Scientist: What surface does this minibinder cover on its target, an FHA domain-containing protein from the BOP clade?

Target: HGHPHTMLCGMVMCQYSQIGLEPLYVHRMSHYLFGRERRIADIPTDHPSCSKQHAVLQYRLVEKEQPDGMMSKQVRPYLMDLGSTNGTFINEDRIESHRYYELFERDNIKFGNSSREYVLLHENSTD

Starting binder: MKSKLEIFMEKMIAFFEKRGLTVSQNGKRFEVYNMTKKQMKEFIKFWKKNKPFEGFTLLVALQ

The two are predicted to dock like this:
């Protein structure tokens, strides 16, 4: 087999408080900077094609309409490209810089020309 | 008392070690090498059953 099972799996645990209606909890939501520069990046991309400050993953409190028409507040992960030279890709589609894109479970994220794939595991309550 | 996150972390480490995989930790980042595709599918099932709270997110880097 010409493609050995050598997989680098880096896992980033992103957590949030379920008490998300207070401004303090929204303000305390973590962001995770992707970038080549290890000195400032929370998640080093380790590829020269990536910008030093490439993209940011940020949790945002948003209101979502439920099937009964009532609004609920949810904390959702968003990705924003910070004007990178070689782009940020969600499921092979290049995203627009300086815009927040909501991430969904199993979305595939790539930065620049790196072959490293980032896969989001975030359970949507369906049971 | 252990937090829900600490309990999850212990279960996750046990999941990998039971399968002969070594987990290294660097701050908020855990790295596991040589995971097969089958083992990744098994991990996703484990994740869905054992996440410590609603809205918890895990970002997995594959190379």

Colleague: Mainly strands and loops near both ends of the target chain. The structures are models, and every effect on binding is computed rather than measured.

Scientist: What about leucine in place of binder Met40 and tyrosine in place of Phe43, in the second helix? Only Phe43 has a steady contact, with target Met11.

Colleague: Predicted binding is reduced, and no reliable pose emerges. Tyrosine's added hydroxyl may suit a nonpolar neighbour poorly.

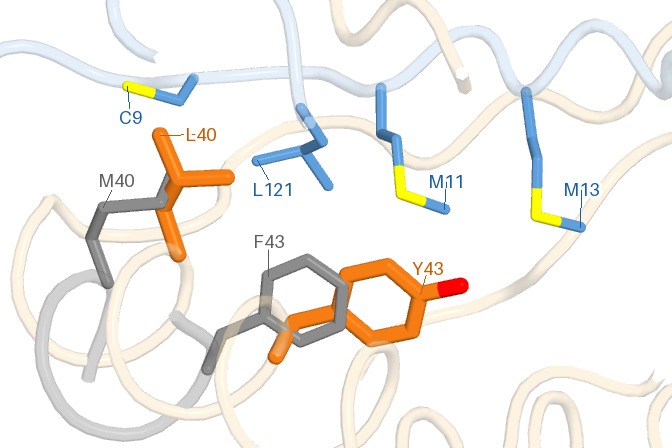
Tyrosine in place of Phe43 and leucine in place of Met40 (old gray, new orange), with target Met11 and Leu121 in blue. The close-ups each come from a single predicted structure, whose polar contacts are dashed; the text follows the consensus of the predictions, so the two can differ.

Scientist: And leucine in place of second-helix Lys48, near target Arg106, with tyrosine in place of third-strand Ala61, which touches target Gly10, Arg116 and Tyr118?

Colleague: The variant underperforms in silico and cannot be placed confidently. Tyrosine's bulk may outweigh any relief of the repulsion between lysine and arginine.

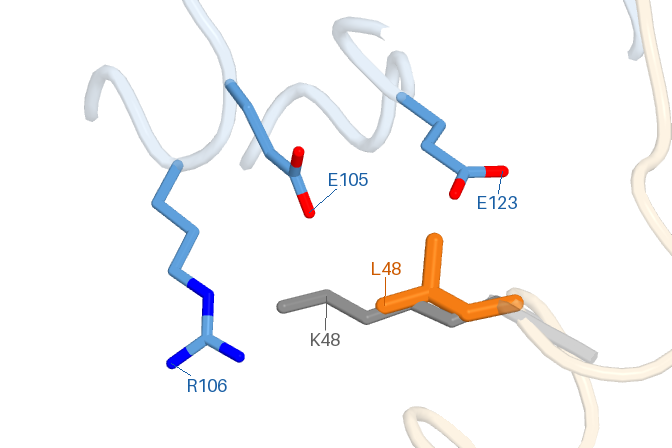
Leucine in place of Lys48, overlaid on the earlier pose, with target Glu105 and Arg106.

Scientist: Glutamine in place of Leu59 and threonine in place of Val60? These third-strand residues together contact target Phe34, Tyr118, Leu120 and Leu121.

Colleague: Predicted affinity decreases, and the pose is uncertain. Polar groups probably fit this hydrophobic patch badly, since burying them costs their hydrogen bonds to water.

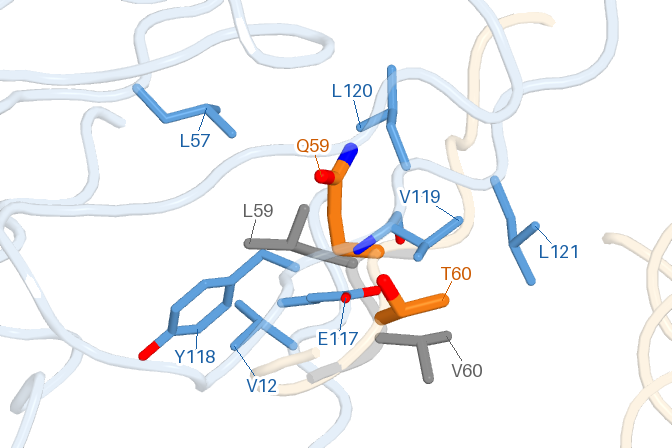
Glutamine in place of Leu59 and threonine in place of Val60, overlaid on the earlier pose, with target Tyr118 and Leu121.

Scientist: Binder Lys28, in a loop, touches target Tyr32, and second-strand Met35 touches target Cys9. What about asparagine and phenylalanine in their respective places?

Colleague: The modelled interaction gets stronger, making this the working design. Asn28 only grazes target Met13 and Phe35 has no steady partner, so contacts don't explain the gain.

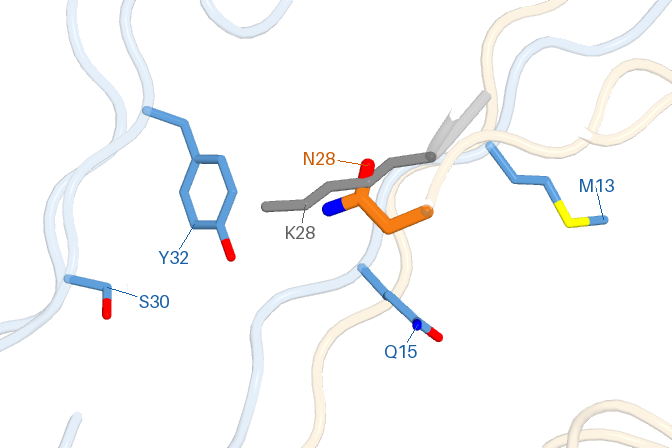
Asparagine in place of Lys28, with target Met13 and Tyr32.

Scientist: Asparagine in place of second-strand Arg29, against target Pro44, with threonine in place of Val60, against target Leu121?

Colleague: It is predicted to bind more weakly, with no dependable pose. Threonine is shaped much like valine, so its hydroxyl is again suspect, though the edit isn't isolated.

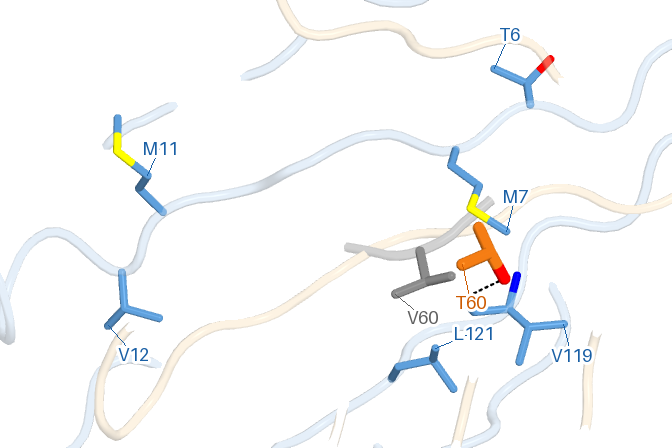
Threonine in place of Val60, with target Val119 and Leu121.

Scientist: Aspartate in place of Phe53, a loop residue now without steady contacts, and arginine in place of third-strand Gly55, which brushes target His122 and Glu123?

Colleague: Predicted binding is reduced. No trustworthy pose is available to show why.

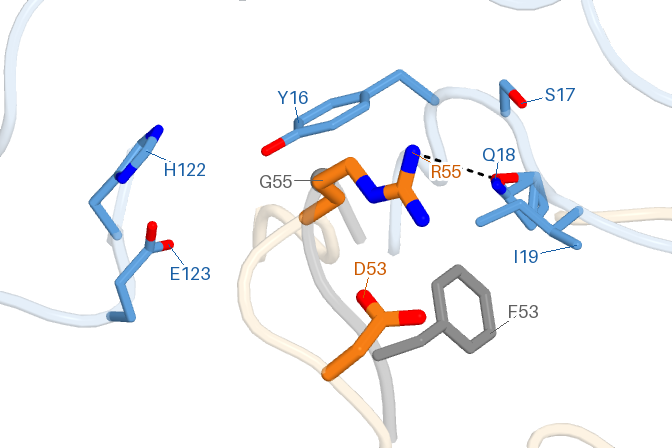
Arginine in place of Gly55 and aspartate in place of Phe53, with target His122 and Glu123.

Scientist: What about phenylalanine in place of second-helix Trp47, against target Leu121, and alanine in place of loop residue Lys51, against target Glu123?

Colleague: Predicted affinity increases, and both edits are kept. In a shifted pose, Phe47 contacts target Leu121, His122 and Glu123. That glutamate also touches binder Ala51 and gains backbone hydrogen bonds with binder Gly55 and Phe56. Smaller side chains may let the backbones approach.

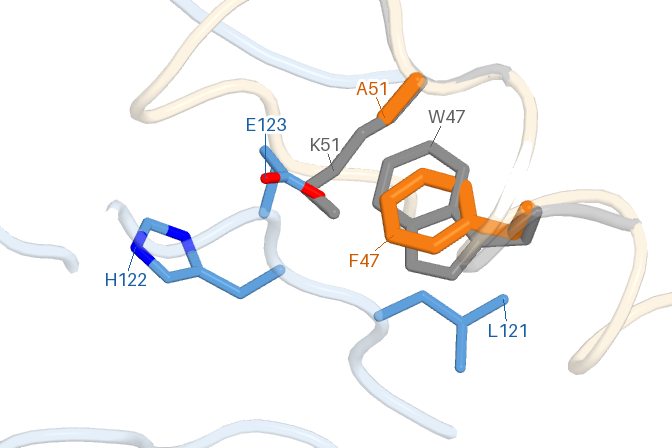
Phenylalanine in place of Trp47 and alanine in place of Lys51, the old binder overlaid on the new pose, with target Leu121, His122 and Glu123.

Scientist: Tryptophan in place of second-strand Phe30, now beside target Glu22 and Pro23, and lysine in place of Leu59, against target Val12, Phe34, Tyr118 and Leu120?

Colleague: The modelled interaction gets much weaker, with no convincing pose. Burying a charge among hydrophobic residues is a plausible cause, though tryptophan's size may also count.

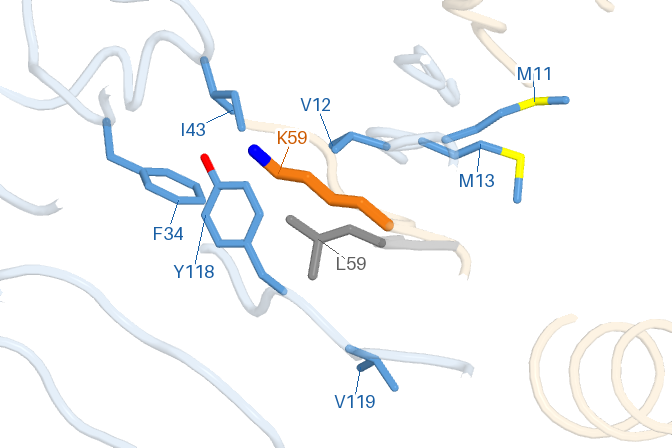
Lysine in place of Leu59, overlaid on the earlier pose, with target Val12, Phe34 and Tyr118.

Scientist: Glutamine in place of first-helix Met9, touching target Met11, and lysine in place of Ala61, touching target Cys14, Arg116 and Tyr118?

Colleague: This underperforms in silico. The pose moves, Gln9 has no stable contact, and Lys61 lies near target Arg116, whose positive charge probably repels it.

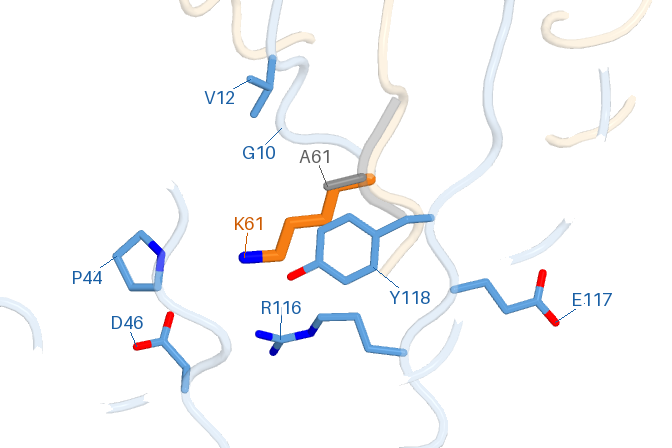
Lysine in place of Ala61, with target Arg116 and Tyr118.

Scientist: In the loops, what about isoleucine in place of Asn28, which grazes target Met11, Pro23 and Tyr25, and threonine in place of Glu54, hydrogen-bonded to target Ser125?

Colleague: Predicted binding is essentially unchanged, so neither is kept. The binder shifts, Ile28 meets target Met11 and Tyr32, and Thr54 hydrogen-bonds to target Glu123. Lost packing against target Met13 may offset these gains.

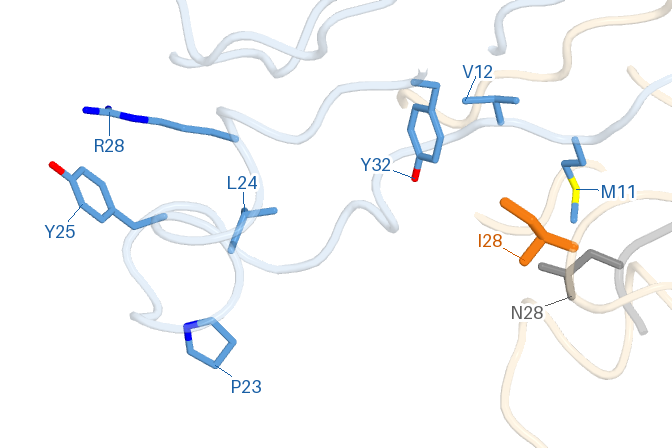
Isoleucine in place of Asn28, with target Met11 and Tyr32.

Scientist: Glycine in place of second-strand Asn34, which skims target Ser17 and Gln18, and valine in place of Ala61, against target Cys14, Arg116 and Tyr118?

Colleague: It is predicted to bind more tightly and becomes the working design. The strands realign, pairing the backbone of Gly34 with target His5 and that of Val61 with target Leu8. Valine's branched side chain may fill the space between target Leu8, Arg116 and Tyr118, while glycine's flexibility may ease the new pairing.

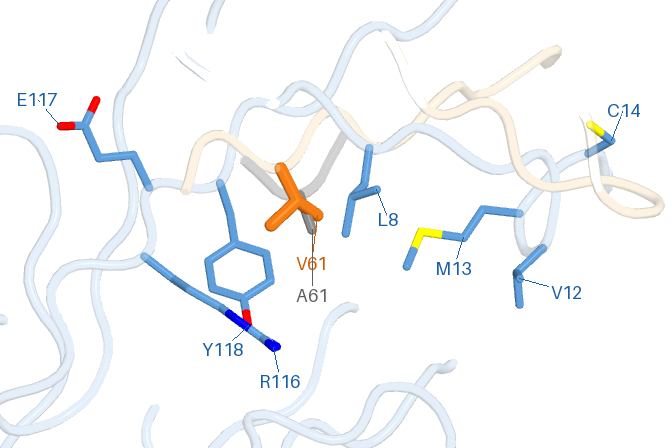
Valine in place of Ala61, with target Leu8, Arg116 and Tyr118.

Scientist: And alanine in place of Val61 at that spot, with methionine in place of Leu62, which rests against target Met7?

Colleague: Predicted affinity decreases. Both backbones stay paired, but these side chains lose target Leu8 and Met7, suggesting that packing matters beyond pairing.

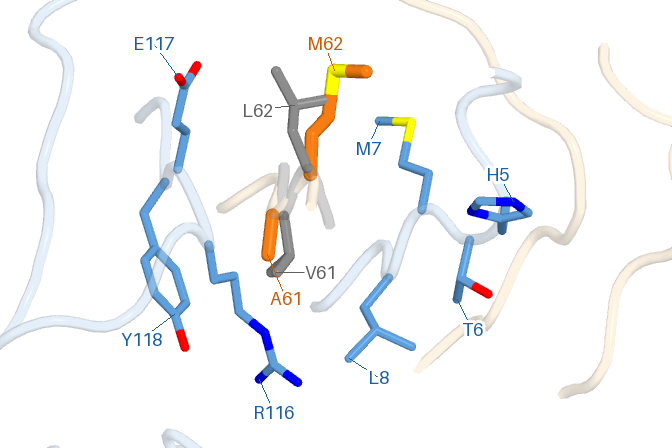
Alanine in place of Val61 and methionine in place of Leu62, with target Met7 and Leu8.

Scientist: Methionine in place of Arg29, now grazing target Cys9 and Gly10, and threonine in place of Leu59, against target Ile43, Tyr118 and Leu120?

Colleague: Predicted binding is sharply reduced, and the placement is unreliable. As with glutamine and lysine, threonine probably cannot reproduce leucine's hydrophobic packing.

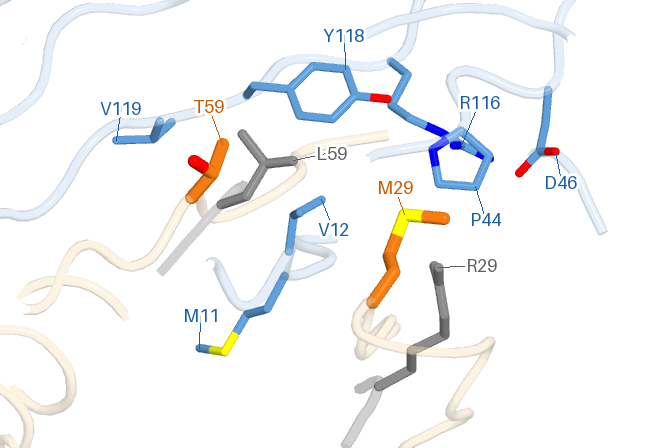
Threonine in place of Leu59 and methionine in place of Arg29, with target Pro44 and Tyr118.

Scientist: What about histidine in place of that same Arg29, with alanine in place of Val61, beside target Leu8?

Colleague: The variant underperforms in silico. His29 keeps arginine's faint contacts, while Ala61 stops packing against target Leu8. Binder Asn28 also loses its backbone bond to target Met11, which may contribute.

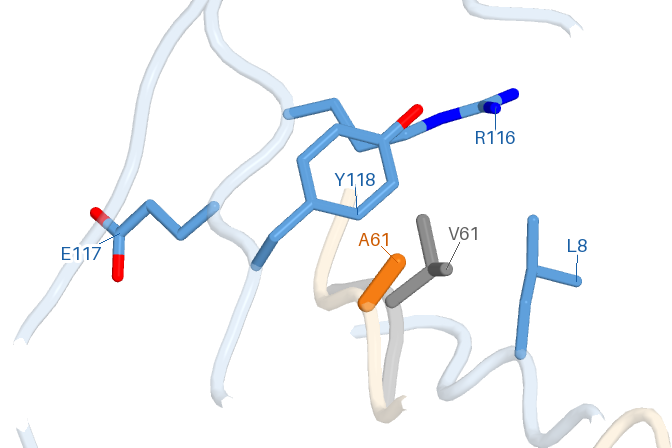
Alanine in place of Val61, with target Leu8 and Tyr118.

Scientist: Leucine in place of first-helix Phe16, touching target Met7, with alanine in place of Val61, among target Leu8, Arg116 and Tyr118?

Colleague: The modelled interaction gets weaker. Here alanine retains valine's partners, but Leu16 has no steady contact and binder Met12, Lys37 and Ile44 lose some packing. The cost may be spread across the interface.

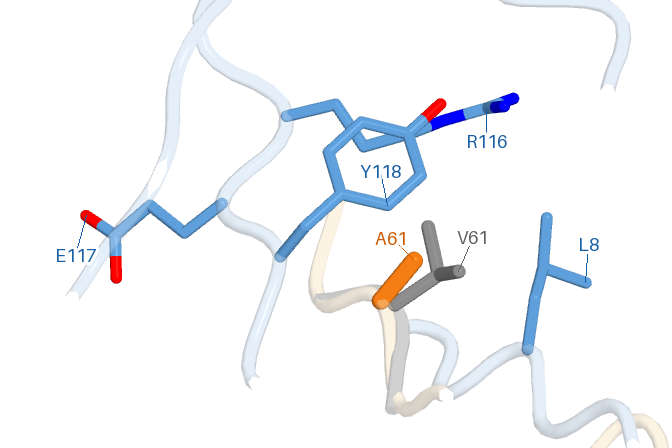
Alanine in place of Val61, with target Leu8 and Arg116.

Scientist: Glutamine in place of Met9, against target Met11, and histidine in place of Arg29, grazing target Cys9 and Gly10?

Colleague: Predicted binding is greatly reduced. Neither new residue holds a steady contact, and binder Met12 and Phe16 lose packing too. Methionine may help seat the first helix, which carries both of them.

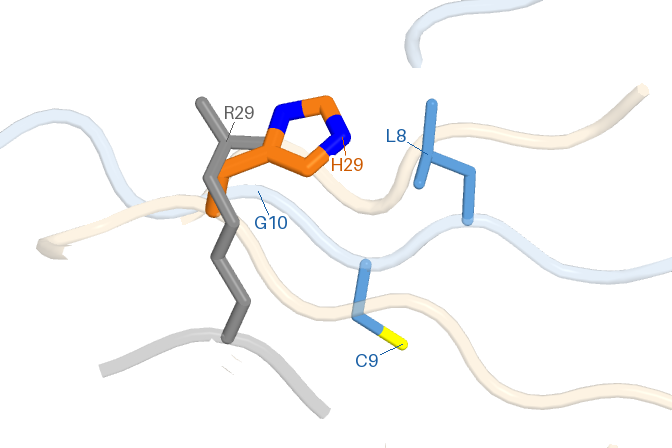
Histidine in place of Arg29, with target Cys9 and Gly10.

Scientist: Lysine in place of Glu54, hydrogen-bonded to target Ser125, plus alanine in place of Val61, paired with target Leu8?

Colleague: It is predicted to bind more weakly. That hydrogen bond and that pairing disappear, as does the salt bridge from binder Lys37 to target Glu117. Either edit could be responsible.

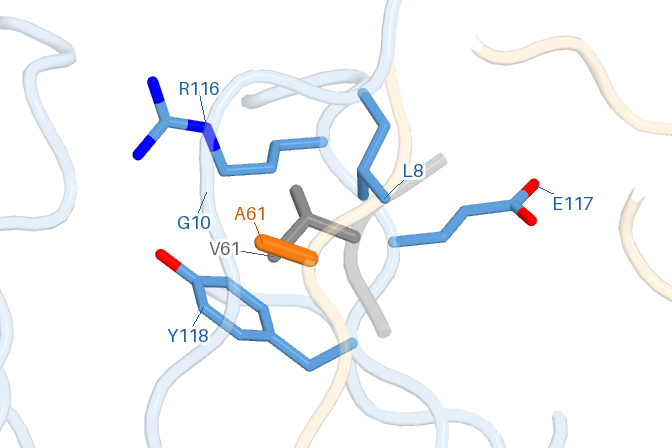
Alanine in place of Val61, with target Leu8 and Glu117.

Scientist: Glutamate in place of Phe35, which now pairs with target His5 and touches target Met7, and isoleucine in place of Glu54, hydrogen-bonded to target Ser125?

Colleague: Predicted affinity decreases greatly. The pose shifts, Glu35 has no steady partner, and Ile54 merely brushes target Glu123. A charge probably suits target Met7 poorly, and isoleucine's side chain cannot form a hydrogen bond.

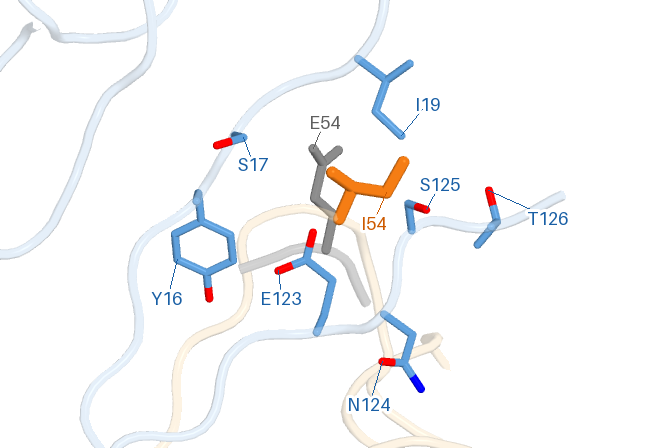
Isoleucine in place of Glu54, with target Glu123 and Ser125.

Scientist: Which design is best overall?

Colleague: The one carrying Asn28, Gly34, Phe35, Phe47, Ala51 and Val61. It far outperforms the start in silico, with a confidently modelled interface.

Its sequence: MKSKLEIFMEKMIAFFEKRGLTVSQNGNRFEVYGFTKKQMKEFIKFFKKNAPFEGFTLLVVLQ

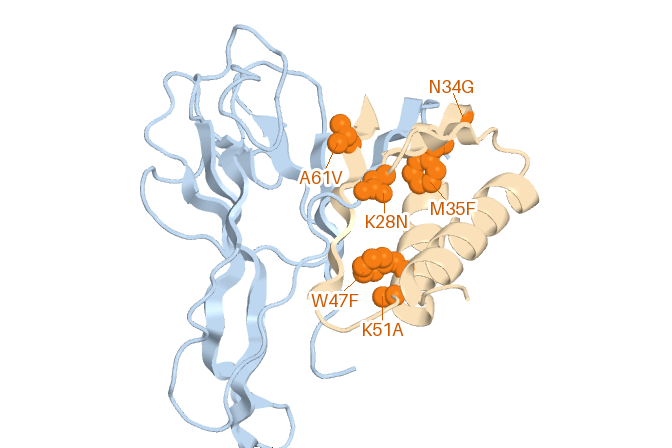
The final complex, target pale blue and binder pale orange, with changed side chains as orange spheres.

Scientist: So what does this target want?

Colleague: The predictions favor backbone pairing with both terminal stretches of the target, supported by hydrophobic side chains: binder Leu59, Val60, Val61 and Leu62 along the third strand, Met9 against target Met11, and binder Phe16 and Phe35 against target Met7. They also favor the binder's smaller Phe47 and Ala51 beside target Glu123, and glutamate or threonine as a hydrogen-bond partner at binder position 54. They disfavor polar residues at 9, 59 and 60, glutamate at 35, and lysine, tyrosine or a return to alanine at 61. Since the edits come in pairs, each single-position preference remains an inference.